Designing a minibinder against the DevS/DosS kinase domain

An exposed phenylalanine stands on a helix of our target, with an isoleucine one turn before it and a leucine one turn after. Beyond this greasy strip, the site spreads over a more polar helix and onto nearby loops. The target is the histidine kinase domain of DevS/DosS, an oxygen sensor from Mycobacterium tuberculosis.

Here is its sequence: VLTDRDRIARDLHDHVIQRLFAIGLALQGAVPHERNPEVQQRLSDVVDDLQDVIQEIRTTIYDLHGASQGITRLRQRIDAAVAQFADSGLRTSVQFVGPLSVVDSALADQAEAVVREAVSNAVRHAKASTLTVRVKVDDDLCIEVTDNGRGLPDEFTGSGLTNLRQRAEQAGGEFTLASVPGASGTVLRWSAPLSQ

And here is the starting minibinder, 94 residues long: RGRLLRFILQFLDLAENFPEVFPVAQLRRRMREIVAIAEDLADPGDRDFQALLRRIREIAGVLDGVGPDEPDEEVKLRMNPYYKELYRATLRAR

Here is the predicted structure of the unmutated complex.
Amino acid sequence: VLTDRDRIARDLHDHVIQRLFAIGLALQGAVPHERNPEVQQRLSDVVDDLQDVIQEIRTTIYDLHGASQGITRLRQRIDAAVAQFADSGLRTSVQFVGPLSVVDSALADQAEAVVREAVSNAVRHAKASTLTVRVKVDDDLCIEVTDNGRGLPDEFTGSGLTNLRQRAEQAGGEFTLASVPGASGTVLRWSAPLSQ
Amino acid sequence: RGRLLRFILQFLDLAENFPEVFPVAQLRRRMREIVAIAEDLADPGDRDFQALLRRIREIAGVLDGVGPDEPDEEVKLRMNPYYKELYRATLRAR
């Protein structure tokens, strides 16, 4: 449960972004109707600056408070998969970048399975105190699971890790597992193209 | 027209990751404005932009048809497949 202060801060930031976006669209709508080229360029520059401000506020809110609860099924499925391990004593963080809704149902099923398996492996084998799941959609879907545990065990190529590699290969993507540079812990990275 | 595409991408990211930014009434108003901007910029010979314009108009039409009794949450779930196609059309028009 979020504190009242965090909720209020997000509500204010949501309202500010909403108003800035509306102002930006209104200004952009005026640009092609301006006959004075010098004024037109000034308006265009202001619109560019406003788009930058919207992005800066969006990034700051995400870094400080995380995203609002998403309404997409994939986001909910991933949050639930991580929450399944809430009793493990791990402090978990889930981050989403980009529009998860563009992920088709087949890739979404893979993503949920990948997250569930990766988190399960971290819980069982890392003896970590923190776990971060980052899901990014750009040209590809990329899932990154980072823990601060004891790193790669010599004895483990377990069936779960083999399944993750096979899923990546079948989807035309990549799977890697490595130690965290300069620290203890493991970085698991799984990616696949959005179009199959 | 690059600014329009950037607004569309910002809109999609905000709608997905910060859904409270745009209540349905705000979604409707923003889509009407985006339609107007896109129509001012339209080039009949640019196939990718015309496809984008069709997607924008489609979304605006769906939002215009939303009844006053429909909960925002249900409307936003209905919009997801439309946003998916808008995203793809936007990237193609870039």
């Amino acid at each position: 449960v979020l504190t009242d202060r965090d909720r209020i801060a997000r509500d204010l930031h949501d309202h500010v972004i909403q108003r800035l976006f509306a102002i930006g669209l209104a200004l952009q709508g005026a640009v092609p109707h301006e006959r004075n080229p010098e004024v037109q360029q000034r308006l265009s520059d202001v619109v560019d600056d406003l788009q930058d401000v919207i992005q800066e506020i969006r990034t700051t809110i995400y870094d400080l408070h995380g995203a609002s609860q998403g309404i997409t099924r994939l986001r909910q499925r991933i949050d639930a998969a991580v929450a399944q391990f809430a009793d493990s004593g791990l402090r978990t963080s889930v981050q989403f970048v980009g529009p998860l809704s563009v992920v088709d149902s087949a890739l979404a099923d893979q993503a949920e399975a990948v997250v569930r398996e990766a988190v399960s492996n971290a819980v069982r084998h890392a003896k970590a105190s923190t776990l971060t799941v980052r899901v990014k959609v750009d040209d590809d879907l990329c899932i990154e699971v980072t823990d601060n545990g004891r790193g790669l065990p010599d004895e483990f190529t377990g069936s779960g890790l083999t399944n993750l590699r096979q899923r990546a290969e079948q989807a035309g993507g990549e799977f890697t597992l490595a130690s965290v540079p300069g620290a203890s812990g493991t970085v698991l990275r799984w990616s696949a193209p959005l179009s199959q | 027209r690059g600014r329009l595409l950037r607004f569309i991408l910002q809109f999609l990211d905000l709608a997905e990751n910060f859904p409270e930014v745009f209540p349905v009434a705000q979604l409707r108003r923003r889509m009407r404005e985006i339609v107007a901007i896109a129509e001012d910029l339209a080039d009949p010979g640019d196939r990718d932009f015309q496809a984008l314009l069709r997607r924008i108009r489609e979304i605006a039409g769906v939002l215009d048809g939303v009844g006053p009794d429909e909960p925002d949450e249900e409307v936003k779930l209905r919009m997801n497949p439309y946003y998916k196609e808008l995203y793809r059309a936007t990237l193609r028009a870039r």

The binder's first two helices lie along the strip at target Phe21, while the end of its first helix and its fourth helix reach the loops. Every structure and binding effect here is a model's prediction, not an experimental result. Each variant is built on, and compared with, the best design so far, the incumbent. Changes always refer to binder residues.

We begin with Gln26→Ser in the second helix, where the glutamine rests against target Gln18 and hydrogen bonds to it. The change is predicted to be tolerated, without gain. Serine keeps the hydrogen bond, which may be all this position offers.

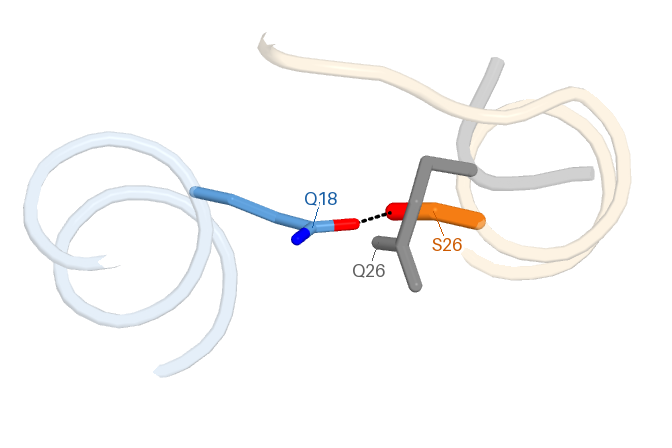
Gln26→Ser beside target Gln18, with the old side chain gray, the new one orange and target residues blue. Only one of the repeated predictions is pictured each time, with dashes for its possible hydrogen bonds; the description keeps to bonds found in a majority of the models.

Next comes Arg3→Asn + Phe7→Leu + Asn80→Ser + Lys84→Asn. Arg3 pairs with target Asp48, and Phe7 nestles among target Phe21, Gly24, Leu25 and Val47. Asn80 grazes target Ile71, and Lys84 meets target Val102. This variant is predicted to bind far worse, with no reliable placement. Losing both first-helix side chains is a plausible cause, though no change is isolated.

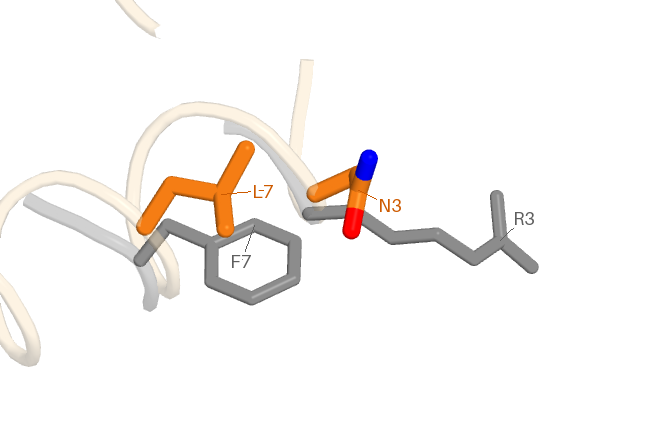
Arg3→Asn + Phe7→Leu, with the old binder laid onto the new pose and no target residue near enough to draw.

Consider Phe18→His + Gln26→Glu + Lys76→His + Tyr87→Phe. Phe18, in the loop after the first helix, lies against target Arg58, Ile61 and Tyr62. Gln26 meets target Gln18, Lys76 has no steady partner, and Tyr87 covers target Pro99 and Val102. Predicted binding is about the same. His18 hydrogen bonds to target Asp14 and Arg58 but leaves Ile61, while Phe87 reaches target Leu194, so gains and losses may cancel.

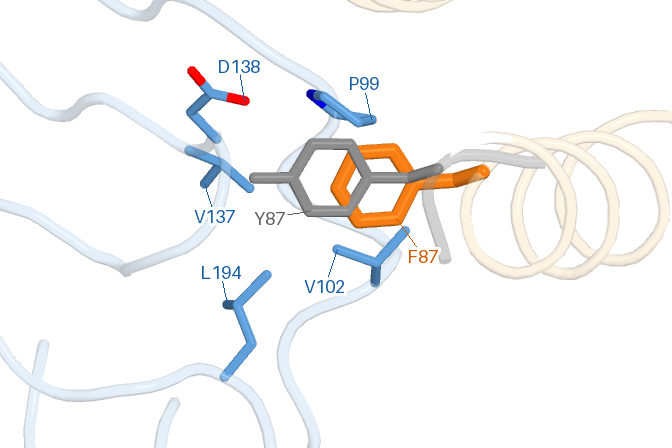
Tyr87→Phe among target Pro99, Val102 and Leu194.

In Phe7→Leu + Glu20→Arg + Lys76→Arg + Lys84→Arg, we replace the ring between the target's helices, a loop glutamate brushing target Asp14, an unpartnered lysine and the lysine on target Val102. We expect a much weaker binder. No dependable pose emerges, and although Phe7→Leu is again a suspect, it again has company.

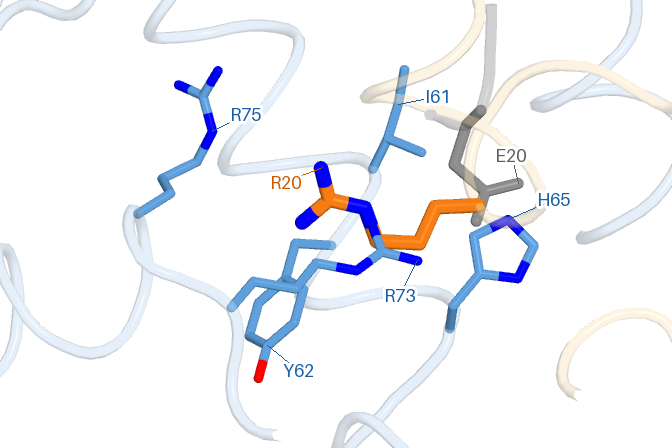
Glu20→Arg near target Tyr62, His65 and Arg75, with the old binder laid onto the new pose.

Now take Phe7→Leu + Gln10→Leu + Phe18→Glu + Tyr87→His. Phe7 and Gln10 both touch target Gln51, Phe18 meets target Arg58, and Tyr87 covers target Pro99. The set is predicted to be tolerated, with no advantage. Leu7 loses target Phe21, but Leu10 picks it up, and Glu18 forms salt bridges with target Arg10 and Arg58. So leucine can serve at position 7, perhaps when other changes compensate.

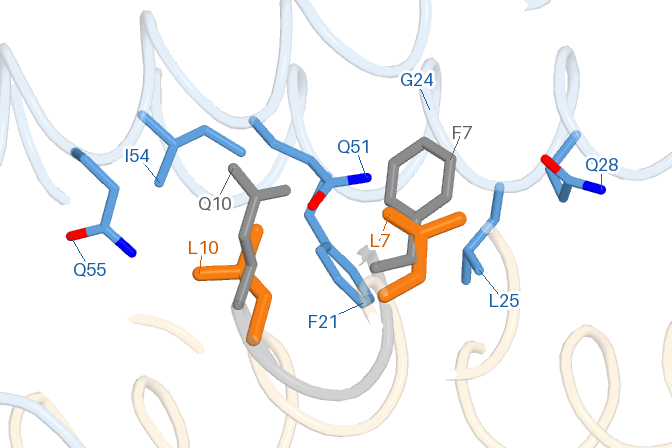
Phe7→Leu + Gln10→Leu facing target Phe21, Leu25, Gln51 and Ile54.

Phe18→Glu + Gln26→Glu + Ile34→Phe + Tyr87→Phe alters residues resting on target Arg58, Gln18, Leu25 and Pro99, respectively. Modelled binding hardly moves. Phe34 adds target Phe21 and Phe87 adds target Leu194. Glu18 pairs with target Arg58 but sits near the like charge of target Asp14, possibly offsetting those gains.

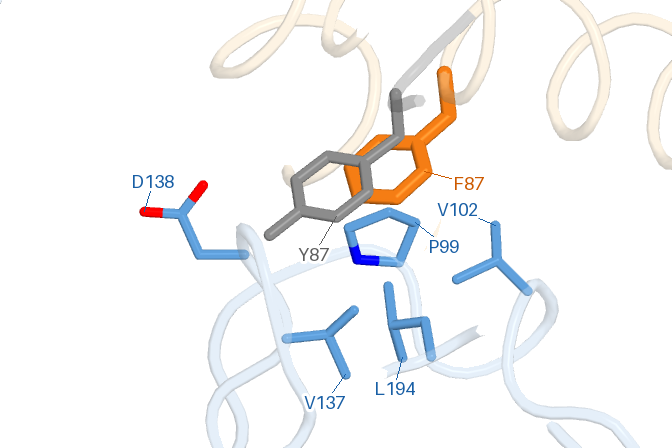
Tyr87→Phe with target Pro99, Val102, Asp138 and Leu194.

Asn80→Gln lengthens a fourth-helix residue that only skims target Ile71. The prediction is essentially unchanged. Glutamine reaches that isoleucine and bonds to its backbone, but binder Lys84 lets go of target Val102, which may make it an even trade.

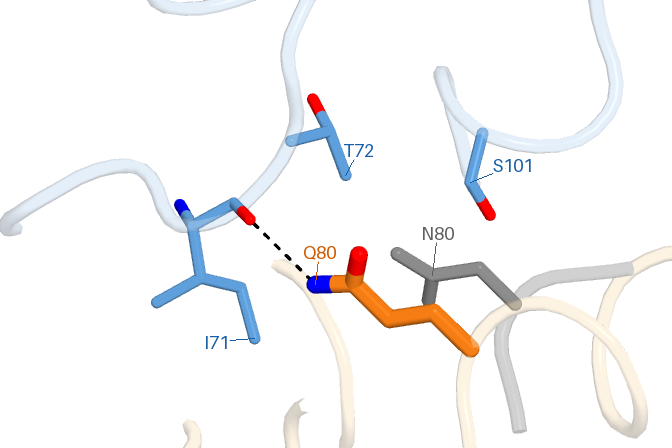
Asn80→Gln near target Ile71, Thr72 and Ser101.

Glu16→Gln removes a charge at the end of the first helix, where the glutamate hydrogen bonds to target Thr72 and Ser101 and to the backbone of Leu100 and Ser101. It is predicted to bind slightly worse. Of those bonds, only the one to the serine side chain survives. A carboxylate accepts hydrogen bonds on both oxygens, which probably suits this loop better than an amide.

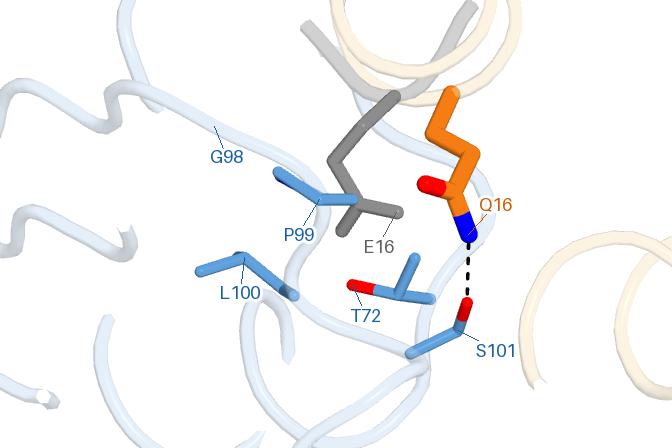
Glu16→Gln against target Thr72, Pro99, Leu100 and Ser101.

Glu20→Gly removes the loop side chain that brushes target Asp14. This variant is predicted to bind better and becomes the incumbent. No new contact explains it. Glycine may relieve repulsion between the acids, or let the loop turn more comfortably.

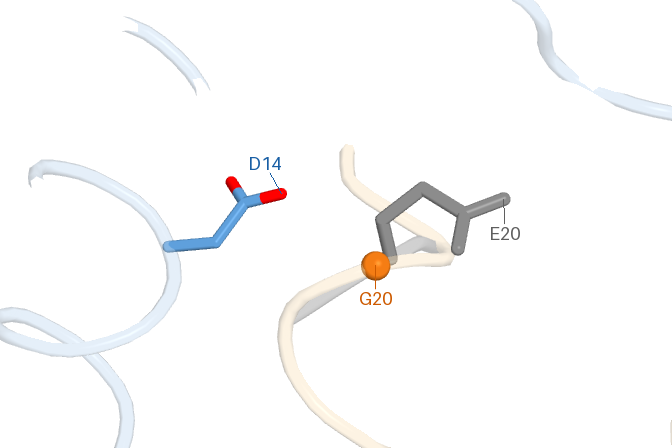
Glu20→Gly beside target Asp14.

With Gly20 carried forward, we try Phe7→Leu + Leu14→Ile + Leu77→Arg + Leu91→Lys. Phe7 sits between the target's helices, Leu14 touches target Ile17, Leu77 touches target Ile71, and Leu91 skims target Asp138 and Asp139. The combination is predicted to be severely damaging, leaving no credible pose. Disturbing several hydrophobic contacts at once may be too much.

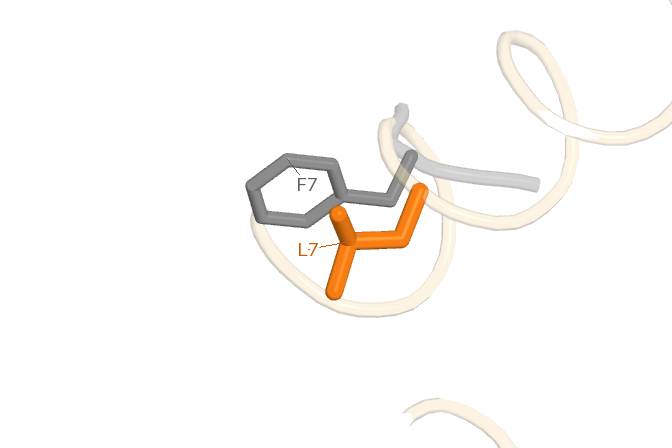
Phe7→Leu, with the old binder laid onto the new pose and no target residue within drawing range.

Then comes Leu4→Phe + Asn80→Leu + Arg88→Phe + Leu91→Lys. In the incumbent, Leu4 and Asn80 lack steady partners, Arg88 grazes target Gln196, and Leu91 skims target Asp138 and Asp139. We expect a slightly stronger binder, and all four changes are kept. Lys91 forms salt bridges with those aspartates, Phe88 lies on target Val102 and Gln196, Leu80 meets target Ile71, and Phe4 just reaches target Gln28. The fourth helix seems better matched, though no single change can take the credit.

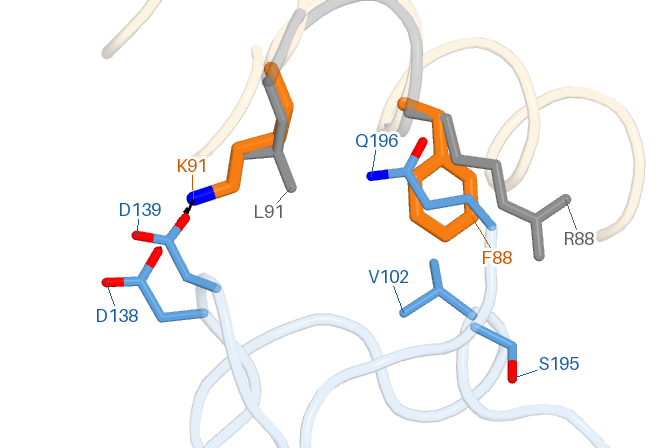
Arg88→Phe + Leu91→Lys by target Val102, Asp138, Asp139 and Gln196.

Tyr87→Phe now appears alone. The tyrosine covers target Pro99 and Val102 and bonds to the backbone of target Asp138. The change is predicted to be advantageous, giving a new incumbent. The hydrogen bond goes, but Phe87 and neighbouring Phe88 both reach target Leu194, suggesting a snugger hydrophobic cluster. Earlier, companion changes or the absence of Phe88 may have hidden the benefit.

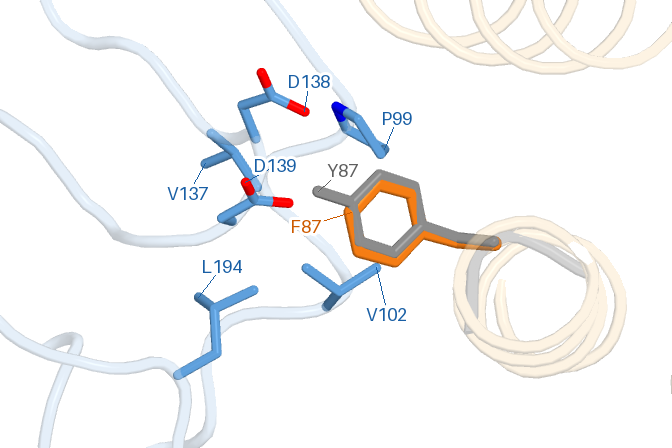
Tyr87→Phe amid target Pro99, Val102, Asp138 and Leu194.

Turn to Arg3→Asn + Glu16→Lys + Asn17→His + Ile37→His. Arg3 pairs with target Asp48, Glu16 bonds to target Ser101, Asn17 bonds to target Arg75 and Gly98, and Ile37 rests on target Leu25. The variant is predicted to bind far worse, and its position is uncertain. Reversing the charge at position 16 could contribute, but any of the changes might.

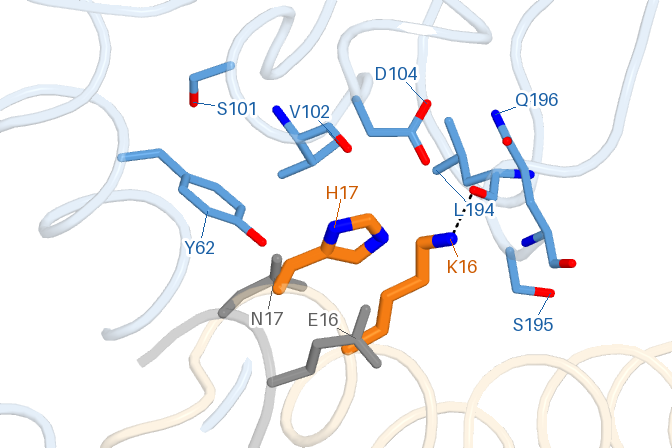
Glu16→Lys + Asn17→His near target Tyr62, Ser101 and Val102, with the old binder laid onto the new pose.

Gln26→Glu puts a charge on the residue leaning against target Gln18. Expected binding stays level. Glutamate keeps that contact, and the position appears undemanding.

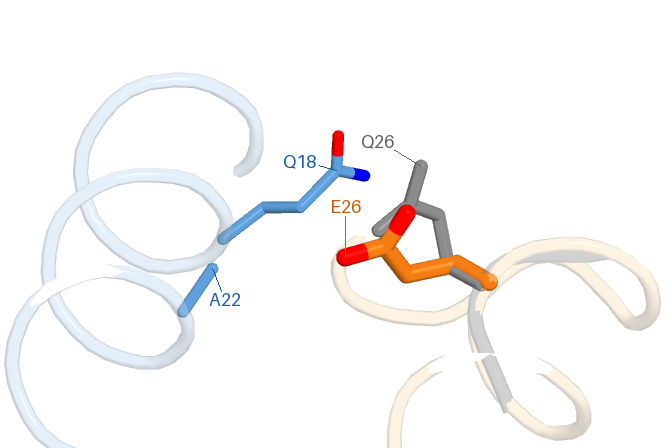
Gln26→Glu near target Gln18 and Ala22.

Arg30→Thr shortens a second-helix side chain stretched over target Phe21, Ala22 and Leu25. It is predicted to be tolerated, without improvement. Threonine retains only Phe21, but binder Glu33 now touches target Leu25, perhaps filling in.

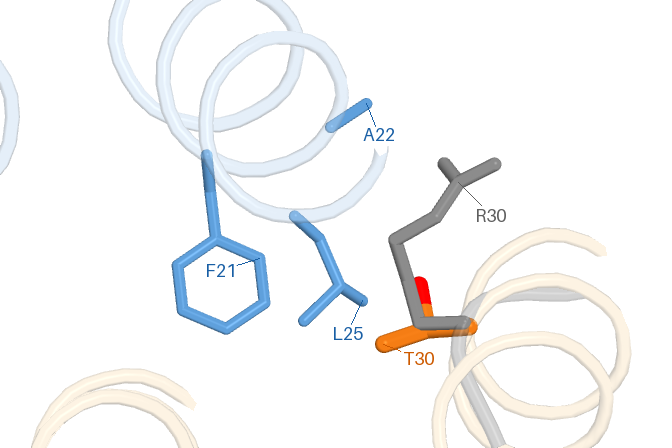
Arg30→Thr over target Phe21, Ala22 and Leu25.

Gln10→Met + Phe18→Met + Gln26→Glu + Arg30→Thr replaces residues touching target Gln51, Tyr62, Gln18 and Leu25, respectively. Again the prediction is about even. Met10 adds target Phe21 and Ile54, while Met18 keeps target Arg58, gains Ile17 and gives up His13, Ile61 and Tyr62. This region seems to accept several packing arrangements.

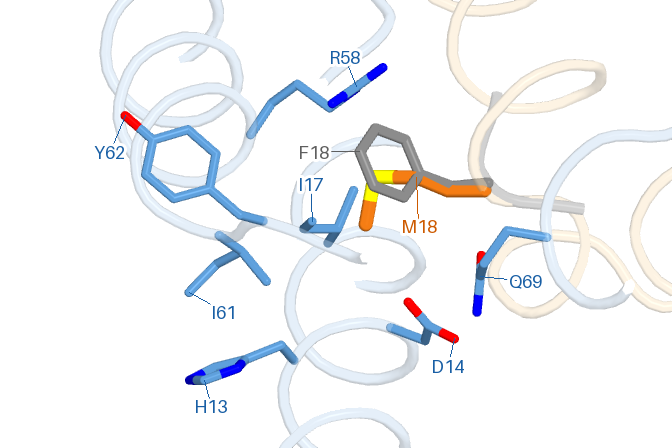
Phe18→Met among target Ile17, Arg58, Ile61 and Tyr62.

Phe7→Tyr adds a hydroxyl to the ring lodged by target Gly24, Leu25 and Val47. We expect a weaker binder. Tyrosine keeps the same neighbours and even bonds to the backbone of Val47, but binder Arg3 and Arg6 lose contacts with target Gln51. Accommodating a polar group in this tight spot probably costs more than the bond repays.

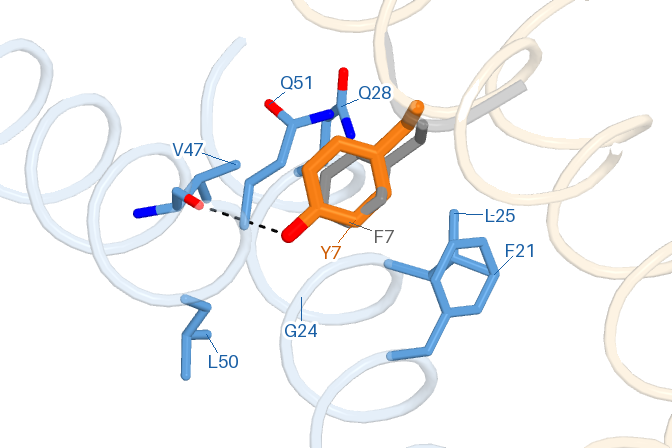
Phe7→Tyr among target Phe21, Gly24, Leu25, Val47 and Gln51.

Asp13→Gln changes a first-helix residue that forms a salt bridge with target Arg58 and bonds to the backbone of target Gly98. It is predicted to be highly damaging. Glutamine still touches the arginine and bonds to the backbone of target Phe96 and Gly98, but the salt bridge is gone. Neutral hydrogen bonds apparently cannot replace that charge pairing.

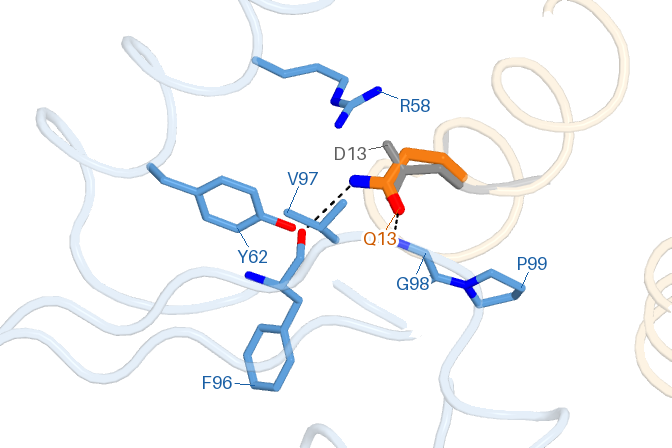
Asp13→Gln beside target Arg58, Phe96, Val97 and Gly98.

Gly20→Ala adds a methyl group where the loop passes lightly by target Asp14. It is predicted to bind worse. Alanine makes the same faint contact, while binder Phe18, Phe87 and Phe88 each lose some packing. Since alanine is uncharged, glycine's advantage probably involves backbone freedom, beyond any relief of repulsion.

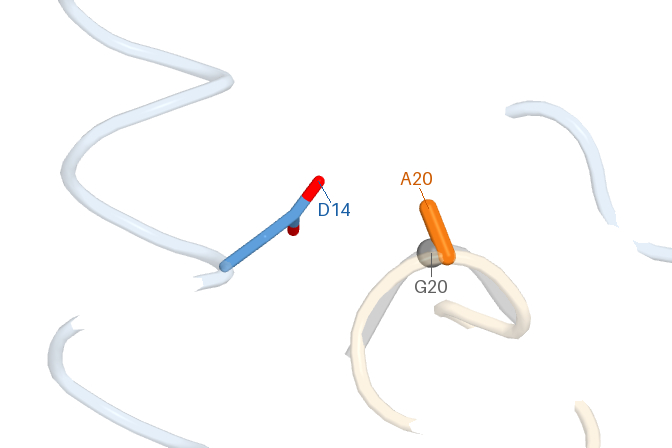
Gly20→Ala next to target Asp14.

Our best design therefore carries Leu4→Phe + Glu20→Gly + Asn80→Leu + Tyr87→Phe + Arg88→Phe + Leu91→Lys. It is predicted to bind far better than the start, with a confidently modelled interface.

Here is its sequence: RGRFLRFILQFLDLAENFPGVFPVAQLRRRMREIVAIAEDLADPGDRDFQALLRRIREIAGVLDGVGPDEPDEEVKLRMLPYYKELFFATKRAR

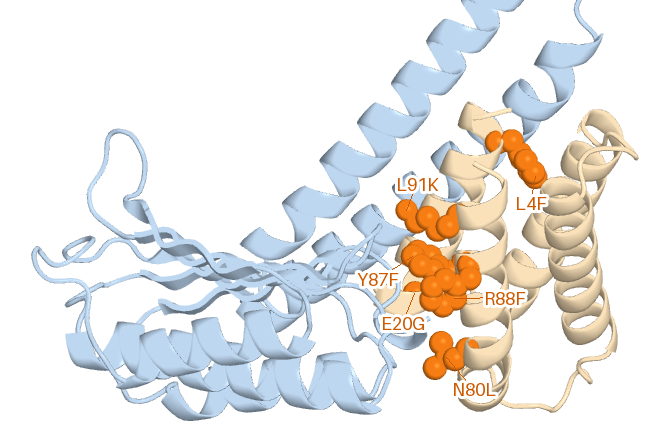
The whole final complex, with the target pale blue, the binder pale orange and side chains that differ from the start as orange spheres.

So what does this target want? On the binder's first helix, the predictions favor phenylalanine at 7 between the target's helices, aspartate at 13 against target Arg58 and, more mildly, glutamate at 16 for the loop around target Ser101. They favor glycine at 20 in the binder's loop and phenylalanine at 87 against target Pro99, Val102 and Leu194. Hydrophobic residues at 80 and 88 and a lysine at 91, facing the target's aspartates, have modest support as part of a group.

Binder positions 10, 18, 26 and 30 appear to leave room for choice. The predictions argue against hydroxyls on the rings at 7 and 87, against neutralizing the acids at 13 and 16, and against even a small side chain at 20. Leucine at 7 looks risky, tolerated in only one of the combinations tried. And as Tyr7 and Gln13 suggest, an extra hydrogen bond need not mean stronger predicted binding.